Target, profilin: MSWQSYVDNLMADGSCQDAAIVGYTDAKYVWASSEGGTFSGITADEIDVIVGKDREAFFTNGLTLGKKKCSVIRDSLPLDGDWTMDIRTKSQGGEPTYNVSVGRAGKVLVLVMGKEGVHGGGLNKKAYSMAKYLRDSGF

Starting binder, a 63-residue minibinder: QELFVEVEDLLDYFGTPEAVLKYLAGRYARTQQNGEMTPAQKERLLAQIEELRRQVLERRRQQ

Predicted starting complex, target first:
């Protein structure tokens, strides 16, 4: 099974505009993502902010994903049994904002970005469920 | 430029002022107890959490 097939699975119900599988240990880069989406540009530095020990500065300073400026809504990424982080894109020219959820497995992060109007709770569950599957599979 | 969460983002995510207030209270407590933060980092984040709380309460009062 290719990593792209996991991205396709995340995208299948039409709720997401972007999805990605991203390594955060020694293979710290995007393993697969939606073609032409924002997540394809995620950098190692951006990954370091997401998984870093400092769990507070991003609430004040925000973060970026593929250079897209975002605010952090909720962080439970280090919390065993949750392993999720919820983020919202910032508008930079009157464009819509979108919810993003991150799920943490053992070696990878699962990221999903909702279409306009898609609420965070469903995205959180989607990220959590795929991350749990991958974690239980050894990733 | 400061990339700070806005009260609208929280209301949209959590759905109700009460859910946002519960979340902010938890965030406040975790920040107070975070041994990895400097006093200055704590003070700044706690002040911002209190400002978000104030805005949520104001919006609830207008309903």
């Amino acid at each position: 099974m290719s990593w792209q097939s996991y991205v396709d699975n995340l995208m299948a119900d039409g709720s997401c505009q972007d999805a990605a599988i991203v390594g955060y240990t020694d293979a710290k880069y995007v393993w697969a993502s939606s073609e032409g989406g924002t997540f394809s540009g995620i950098t190692a530095d951006e990954i370091d902010v997401i998984v870093g020990k400092d769990r507070e500065a991003f609430f004040t300073n925000g973060l970026t994903l593929g250079k897209k400026k975002c605010s952090v809504i909720r962080d439970s990424l280090p919390l065993d049994g949750d392993w999720t982080m919820d983020i919202r894109t910032k508008s930079q020219g009157g464009e819509p904002t979108y919810n993003v959820s991150v799920g943490r497995a053992g070696k990878v992060l699962v990221l999903v970005m909702g279409k306009e109007g898609v609420h965070g709770g469903g995205l959180n569950k989607k990220a959590y469920s795929m991350a749990k599957y991958l974690r239980d599979s050894g990733f | 430029q400061e990339l700070f969460v806005e009260v609208e983002d929280l209301l949209d995510y959590f759905g109700t002022p009460e859910a946002v207030l519960k979340y902010l209270a938890g965030r406040y407590a975790r920040t107070q107890q975070n041994g990895e933060m400097t006093p200055a980092q704590k003070e700044r984040l706690l002040a911002q959490i209190e400002e978000l709380r104030r805005q949520v309460l104001e919006r609830r009062r207008q309903q």

The site on profilin includes a strand surface (Lys69 to Arg74, Asp86 and Arg88), the neighboring stretch from Lys53 to Gly62, and Lys90 and Gly120. The starting binder lays its N-terminal loop against the target's Thr60, Gly62, Lys69 and Lys90. Its first helix covers target Ile73, Asp86 and Arg88, and its second reaches Glu56, Phe59 and Arg74. All complexes here are computer models, and each binding outcome is a prediction drawn from them, not a measurement.

Trial 1 makes the change Leu3Ile in the binder's N-terminal loop, and predicted affinity is much higher. Leucine rests against the target's Gly62 and Lys69. Isoleucine keeps those contacts, adds Asn61, Ser71 and Lys90, and forms backbone-to-backbone hydrogen bonds with Thr60 and Gly62. Binder Leu45 also settles against target Phe59. Branching close to the backbone favors an extended chain, which may help the loop pair with the target. This becomes the best design so far.

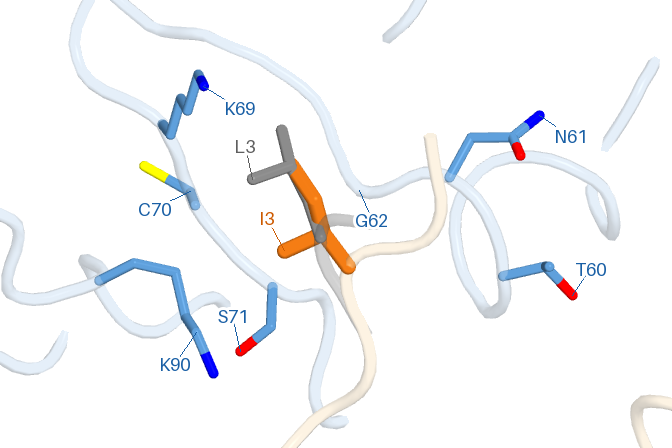
Leu3Ile beside target Thr60, Gly62, Lys69 and Lys90, with the old side chain gray, the new one orange and target residues blue. Each close-up shows one of several predicted models, with close polar atoms joined by dashes; the description keeps to bonds found in a majority of the models.

Trial 2, Thr31Asn in the second helix, is predicted to weaken binding greatly. Threonine only grazes the target's Glu56, and the variant cannot be placed reliably on profilin. So light a contact does not explain the loss, though asparagine may suit the helix less well. Thr31 stays.

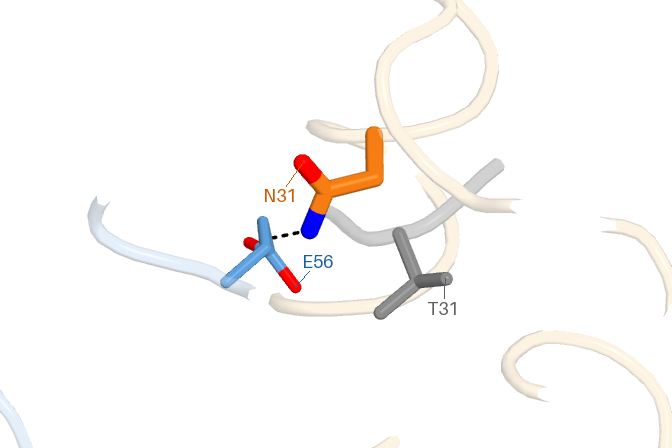
Thr31Asn near target Glu56.

In trial 3, Phe14Trp in the first helix leaves predicted affinity about the same. Phenylalanine brushes the target's Ile73, whereas tryptophan lies against Arg74. The larger ring finds a partner without apparent benefit, and Phe14 is kept.

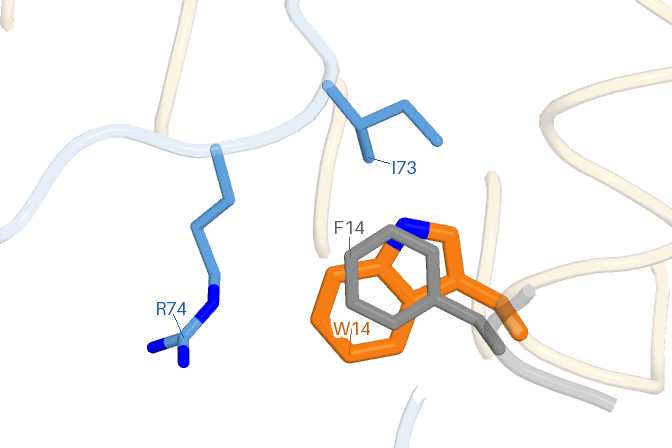
Phe14Trp with target Ile73 and Arg74.

Trial 4 changes the adjacent residue, Tyr13Met, and is expected to enhance affinity. Tyrosine sits against the target's Ile73, Asp86 and Gly120 and hydrogen bonds to Asp86. Methionine gives up that bond but touches the same residues, while binder Val5 now meets target Ile73 and binder Phe14 meets Arg74. A flexible nonpolar chain may let the helix seat better than a rigid ring does. Met13 is carried forward.

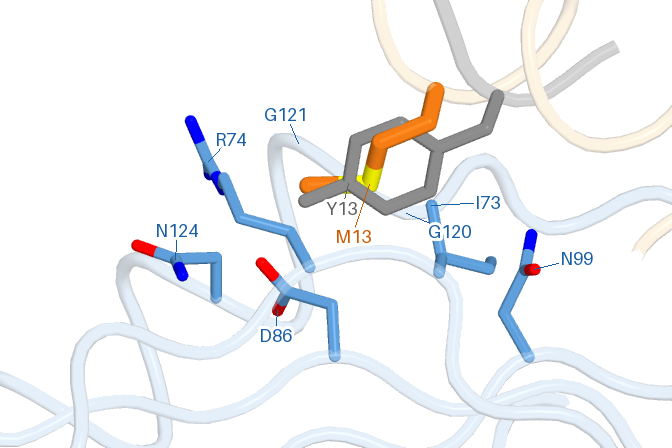
Tyr13Met among target Ile73, Asp86 and Gly120.

Trial 5 is Ile3Gly, and predicted affinity is far lower. Isoleucine's close fit and backbone hydrogen bonds give way to glancing contacts along the target's Phe58 to Gly62 and at Ser71. Binder Glu2 leaves target Thr60 for a salt bridge with Lys69, and binder Leu45 shifts from Phe59 to Glu56. With no side chain and a freer backbone, glycine probably cannot anchor the loop. Ile3 remains.

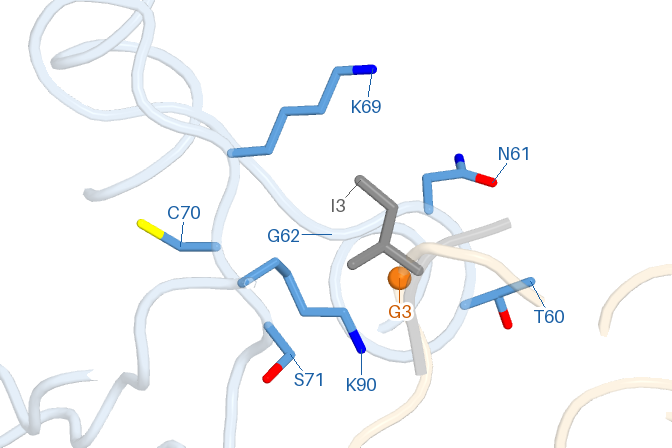
Ile3Gly with target Thr60, Asn61, Gly62 and Ser71.

Met37Gln, in the loop after the second helix, is predicted to be harmless in trial 6, though no improvement. Both side chains lean on the target's Glu56, so this contact seems to accept a polar or nonpolar chain of similar length. The change is not adopted.

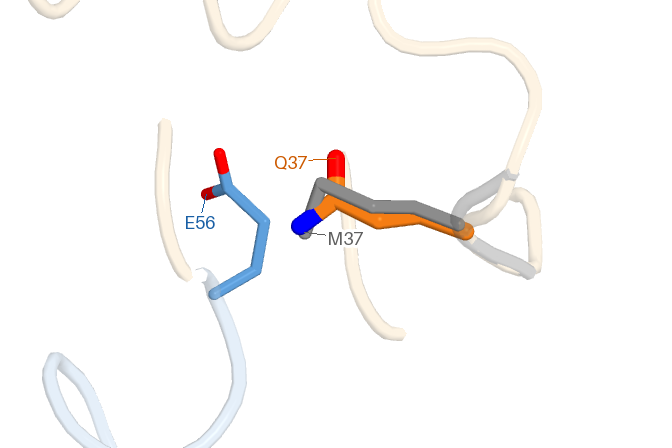
Met37Gln next to target Glu56.

Trial 7, Glu2Met in the N-terminal loop, is expected to reduce affinity sharply. Glutamate lies against the target's Thr60, which methionine hardly reaches. Binder Asp9 gains a contact with target Ile73 and binder Asp12 a hydrogen bond to the Gly120 backbone, evidently without compensating. Losing a negative charge near the target's lysines may also matter. Glu2 stays.

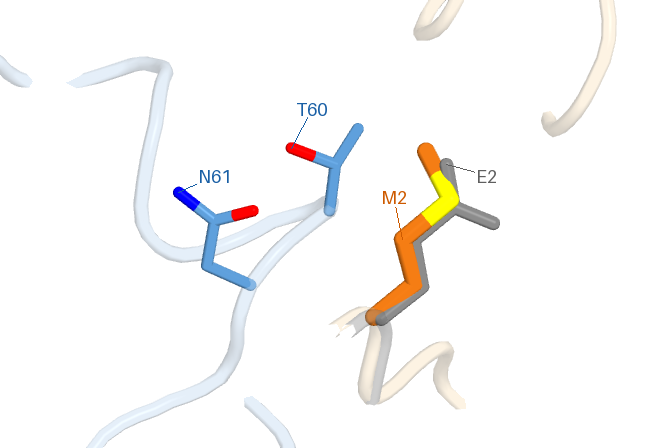
Glu2Met beside target Thr60 and Asn61.

With Tyr23His in the second helix, trial 8 is predicted to strengthen binding. Histidine does what tyrosine did, hydrogen bonding to the backbone of the target's Ile73 and resting against Arg74. The new contact is elsewhere, between binder Phe14 and target Ile73, so the smaller side chain may leave room for a closer fit. His23 joins the best design so far.

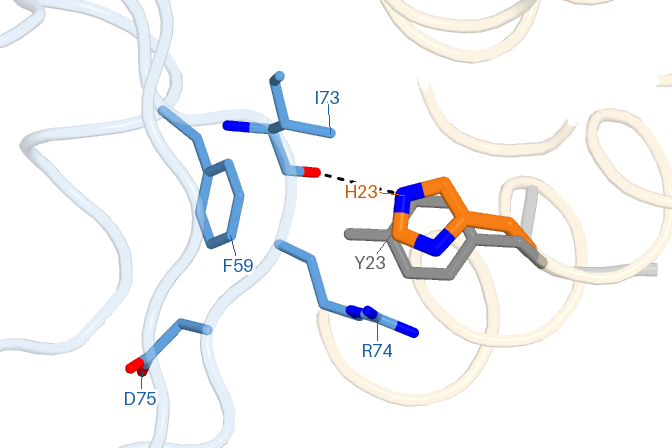
Tyr23His with target Ile73 and Arg74.

Trial 9, Ile3Tyr, is predicted to be very harmful. Tyrosine reaches the target's Leu63 and Cys70 but loses Ser71, and backbone pairing moves from Thr60 and Gly62 to Asn61. Binder Glu2 loses its contact with target Thr60, and binder Asn34 its hydrogen bond to Glu56. The ring appears too bulky to sit here without displacing the loop, and Ile3 is retained.

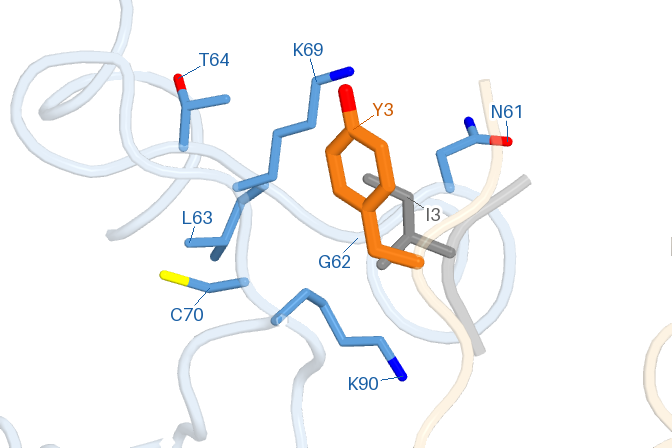
Ile3Tyr among target Asn61, Gly62, Leu63, Lys69 and Cys70.

In trial 10, Glu6Phe gives a much lower predicted affinity. This loop glutamate forms a salt bridge with the target's Lys90, which an uncharged ring cannot replace. The variant has no dependable modeled position, so the lost charge pair is a likely cause, but only an inference. Glu6 is kept.

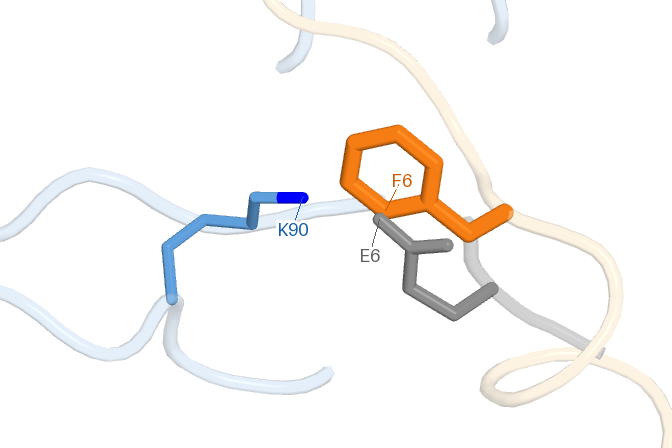
Glu6Phe near target Lys90.

Trial 11 combines Gln48His and Glu50Arg in the third helix, and the pair is predicted to be helpful. Neither position touches the target consistently, before or after, although binder Thr31 gains a hydrogen bond to target Glu56. The contacts offer no direct explanation, and the two effects cannot be separated. Both changes are carried forward.

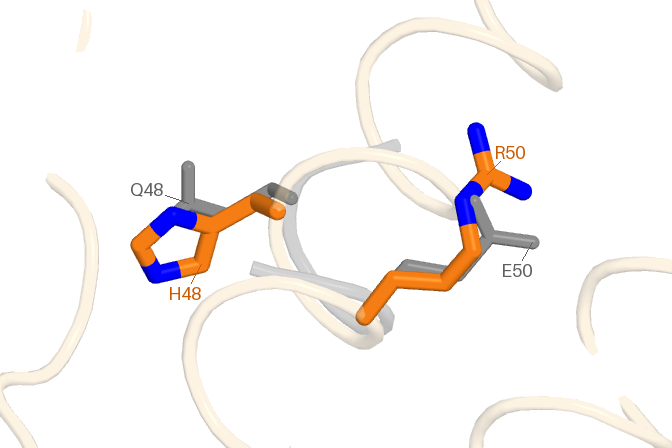
Gln48His and Glu50Arg, with no target residue close enough to draw.

Trial 12 brings together Ile3Leu, His23Ile and Glu36Ile, and predicted affinity is higher. Leu3 keeps the backbone bond to the target's Thr60 and contacts with Asn61, Gly62 and Lys69, but loses the Gly62 bond and the reach to Ser71 and Lys90. Ile23 has no lasting target contact, and binder Arg27 now bonds to the Ile73 backbone in place of His23. In the loop after the second helix, Ile36 rests against target Lys53 and Asp54, where glutamate had no steady partner.

Elsewhere, binder Asn34 gains a hydrogen bond to target Asp54, and binder Thr31 loses its bond to Glu56. Binder Asp12 trades its bonds to target Asn99 and His119 for a backbone bond to His119. No single change can be credited; given trial 1, the other two may be offsetting a cost of leucine. All three enter the best design so far.

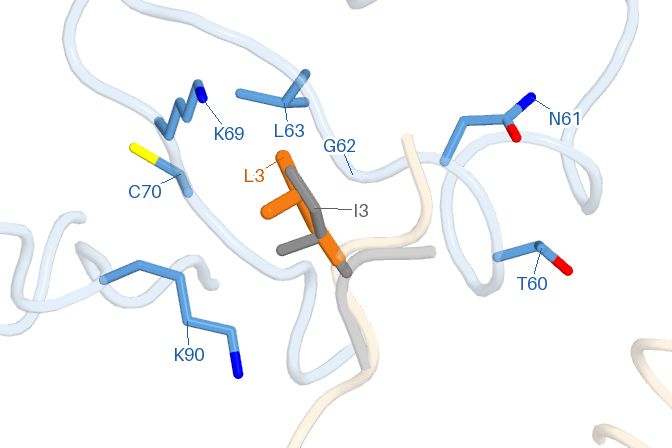
Ile3Leu with target Thr60, Asn61, Gly62 and Lys69.

Trial 13 pairs Leu3Tyr with Arg27Met and is expected to reduce affinity severely. Tyr3 keeps leucine's contacts. In the second helix, Met27 still lies against the target's Phe59 but cannot make arginine's hydrogen bond to the Ile73 backbone. That loss may contribute, but tyrosine alone was predicted to be harmful in trial 9, so the blame cannot be assigned. Neither change is kept.

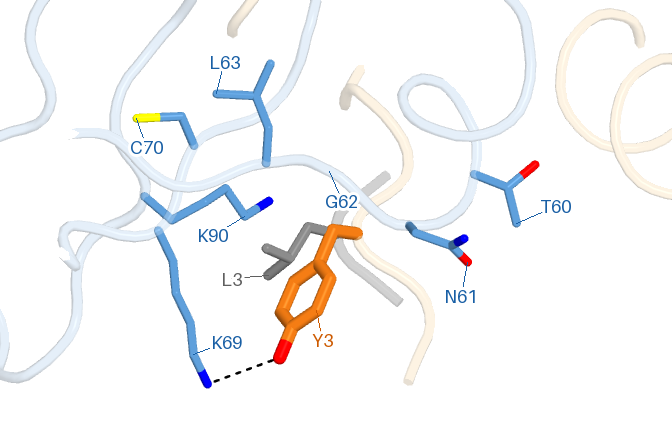
Leu3Tyr beside target Thr60, Asn61, Gly62 and Lys69.

Gln1Asn, Leu3Glu and Phe4Gln, made together in trial 14, are predicted to weaken binding greatly. Beforehand, Gln1 hydrogen bonds to the target's Lys69, Leu3 lies along Asn61, Gly62 and Lys69, and Phe4 covers Thr60 while its backbone bonds to Lys90. Afterward, the model finds no convincing placement. Making two nonpolar side chains polar plausibly unseats the loop, though the individual effects are unknown. All three are dropped.

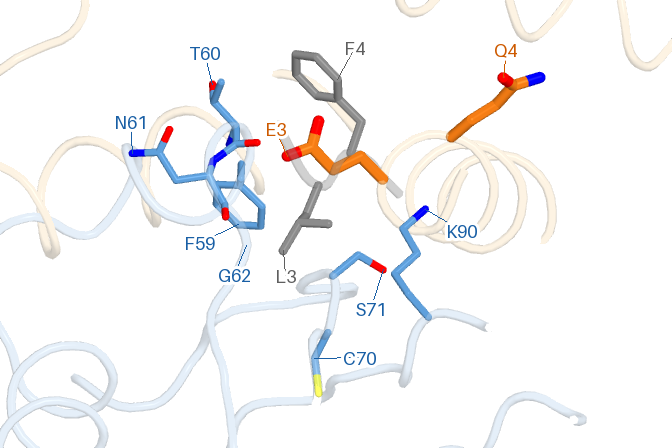
Leu3Glu and Phe4Gln, laid onto the earlier design's pose, near target Thr60, Gly62 and Lys90.

For trial 15, Leu45Lys in the third helix, predicted affinity is far lower. Leucine nestles against the target's Glu56 and Phe59, and with lysine the binder's position becomes uncertain. Although Glu56 offers an opposite charge, a nonpolar partner for the Phe59 ring seems to matter more. Leu45 stays.

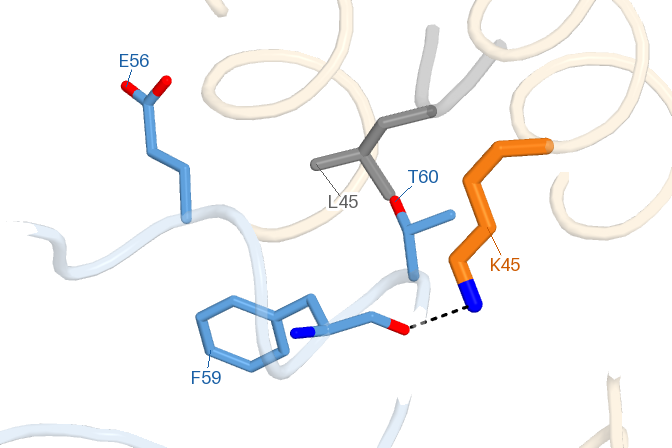
Leu45Lys with target Glu56 and Phe59.

Trial 16, Phe4Trp in the N-terminal loop, is predicted to be very harmful. Phenylalanine sits against the target's Thr60, with its backbone bonded to Lys90, while the tryptophan variant yields no trustworthy arrangement. The larger ring may not fit while that backbone bond is held. Phe4 is retained.

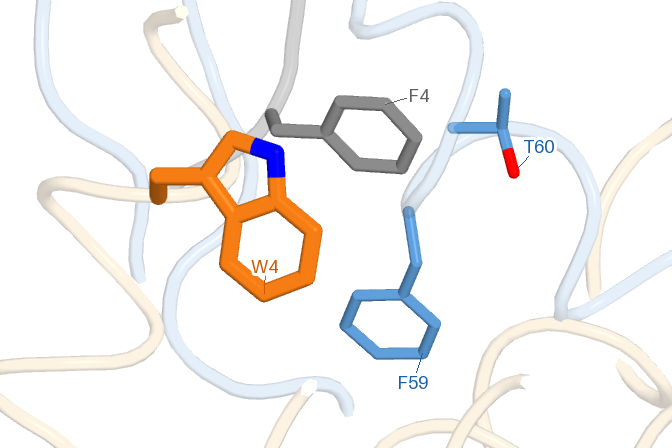
Phe4Trp, laid onto the earlier design's pose, near target Phe59 and Thr60.

The best design overall comes from trial 12. It differs from the start by Tyr13Met, Tyr23Ile, Glu36Ile, Gln48His and Glu50Arg, with leucine back at position 3. Its predicted affinity is much higher than the starting binder's, and its interface is modeled with confidence.

Final binder: QELFVEVEDLLDMFGTPEAVLKILAGRYARTQQNGIMTPAQKERLLAHIRELRRQVLERRRQQ

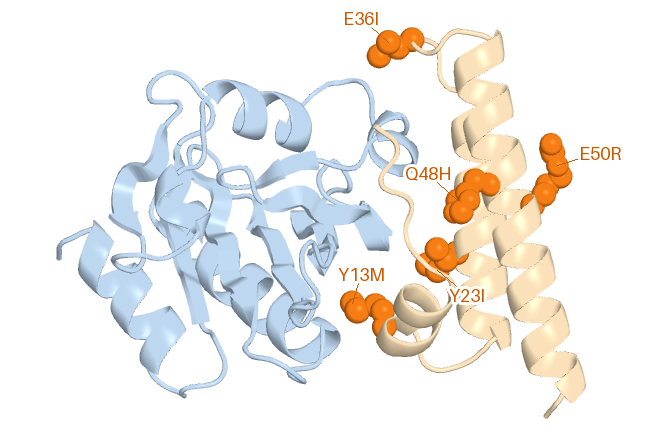
The final complex, with profilin pale blue, the binder pale orange and the side chains that differ from the start as orange spheres.

Against profilin, the predictions favor an N-terminal loop that pairs its backbone with the target's Thr60 and Lys90. Binder position 3 needs a medium, branched aliphatic side chain, with isoleucine ahead of leucine when compared alone. Around it, the models favor glutamate at 2, phenylalanine at 4, and an acid at 6 facing target Lys90. In the first helix, methionine at 13 and an aromatic ring at 14 cover the target's Ile73 and Arg74. Binder Asp9 and Asp12 pair with target Arg88, although neither was varied.

Farther along, the favored design sets binder Arg27 and Leu45 against target Phe59, with Arg27 also bonding to the Ile73 backbone. It has a side chain smaller than tyrosine at 23 and a loop from Asn34 to Met37 along target Lys53 to Ala57, though Ile23 and Ile36 were tested only in combination. Positions 14 and 37 tolerate the similar-sized or larger replacements tried. The predictions argue against glycine or tyrosine at 3, tryptophan at 4, nonpolar replacements for Glu2 or Glu6, asparagine at 31 and lysine at 45.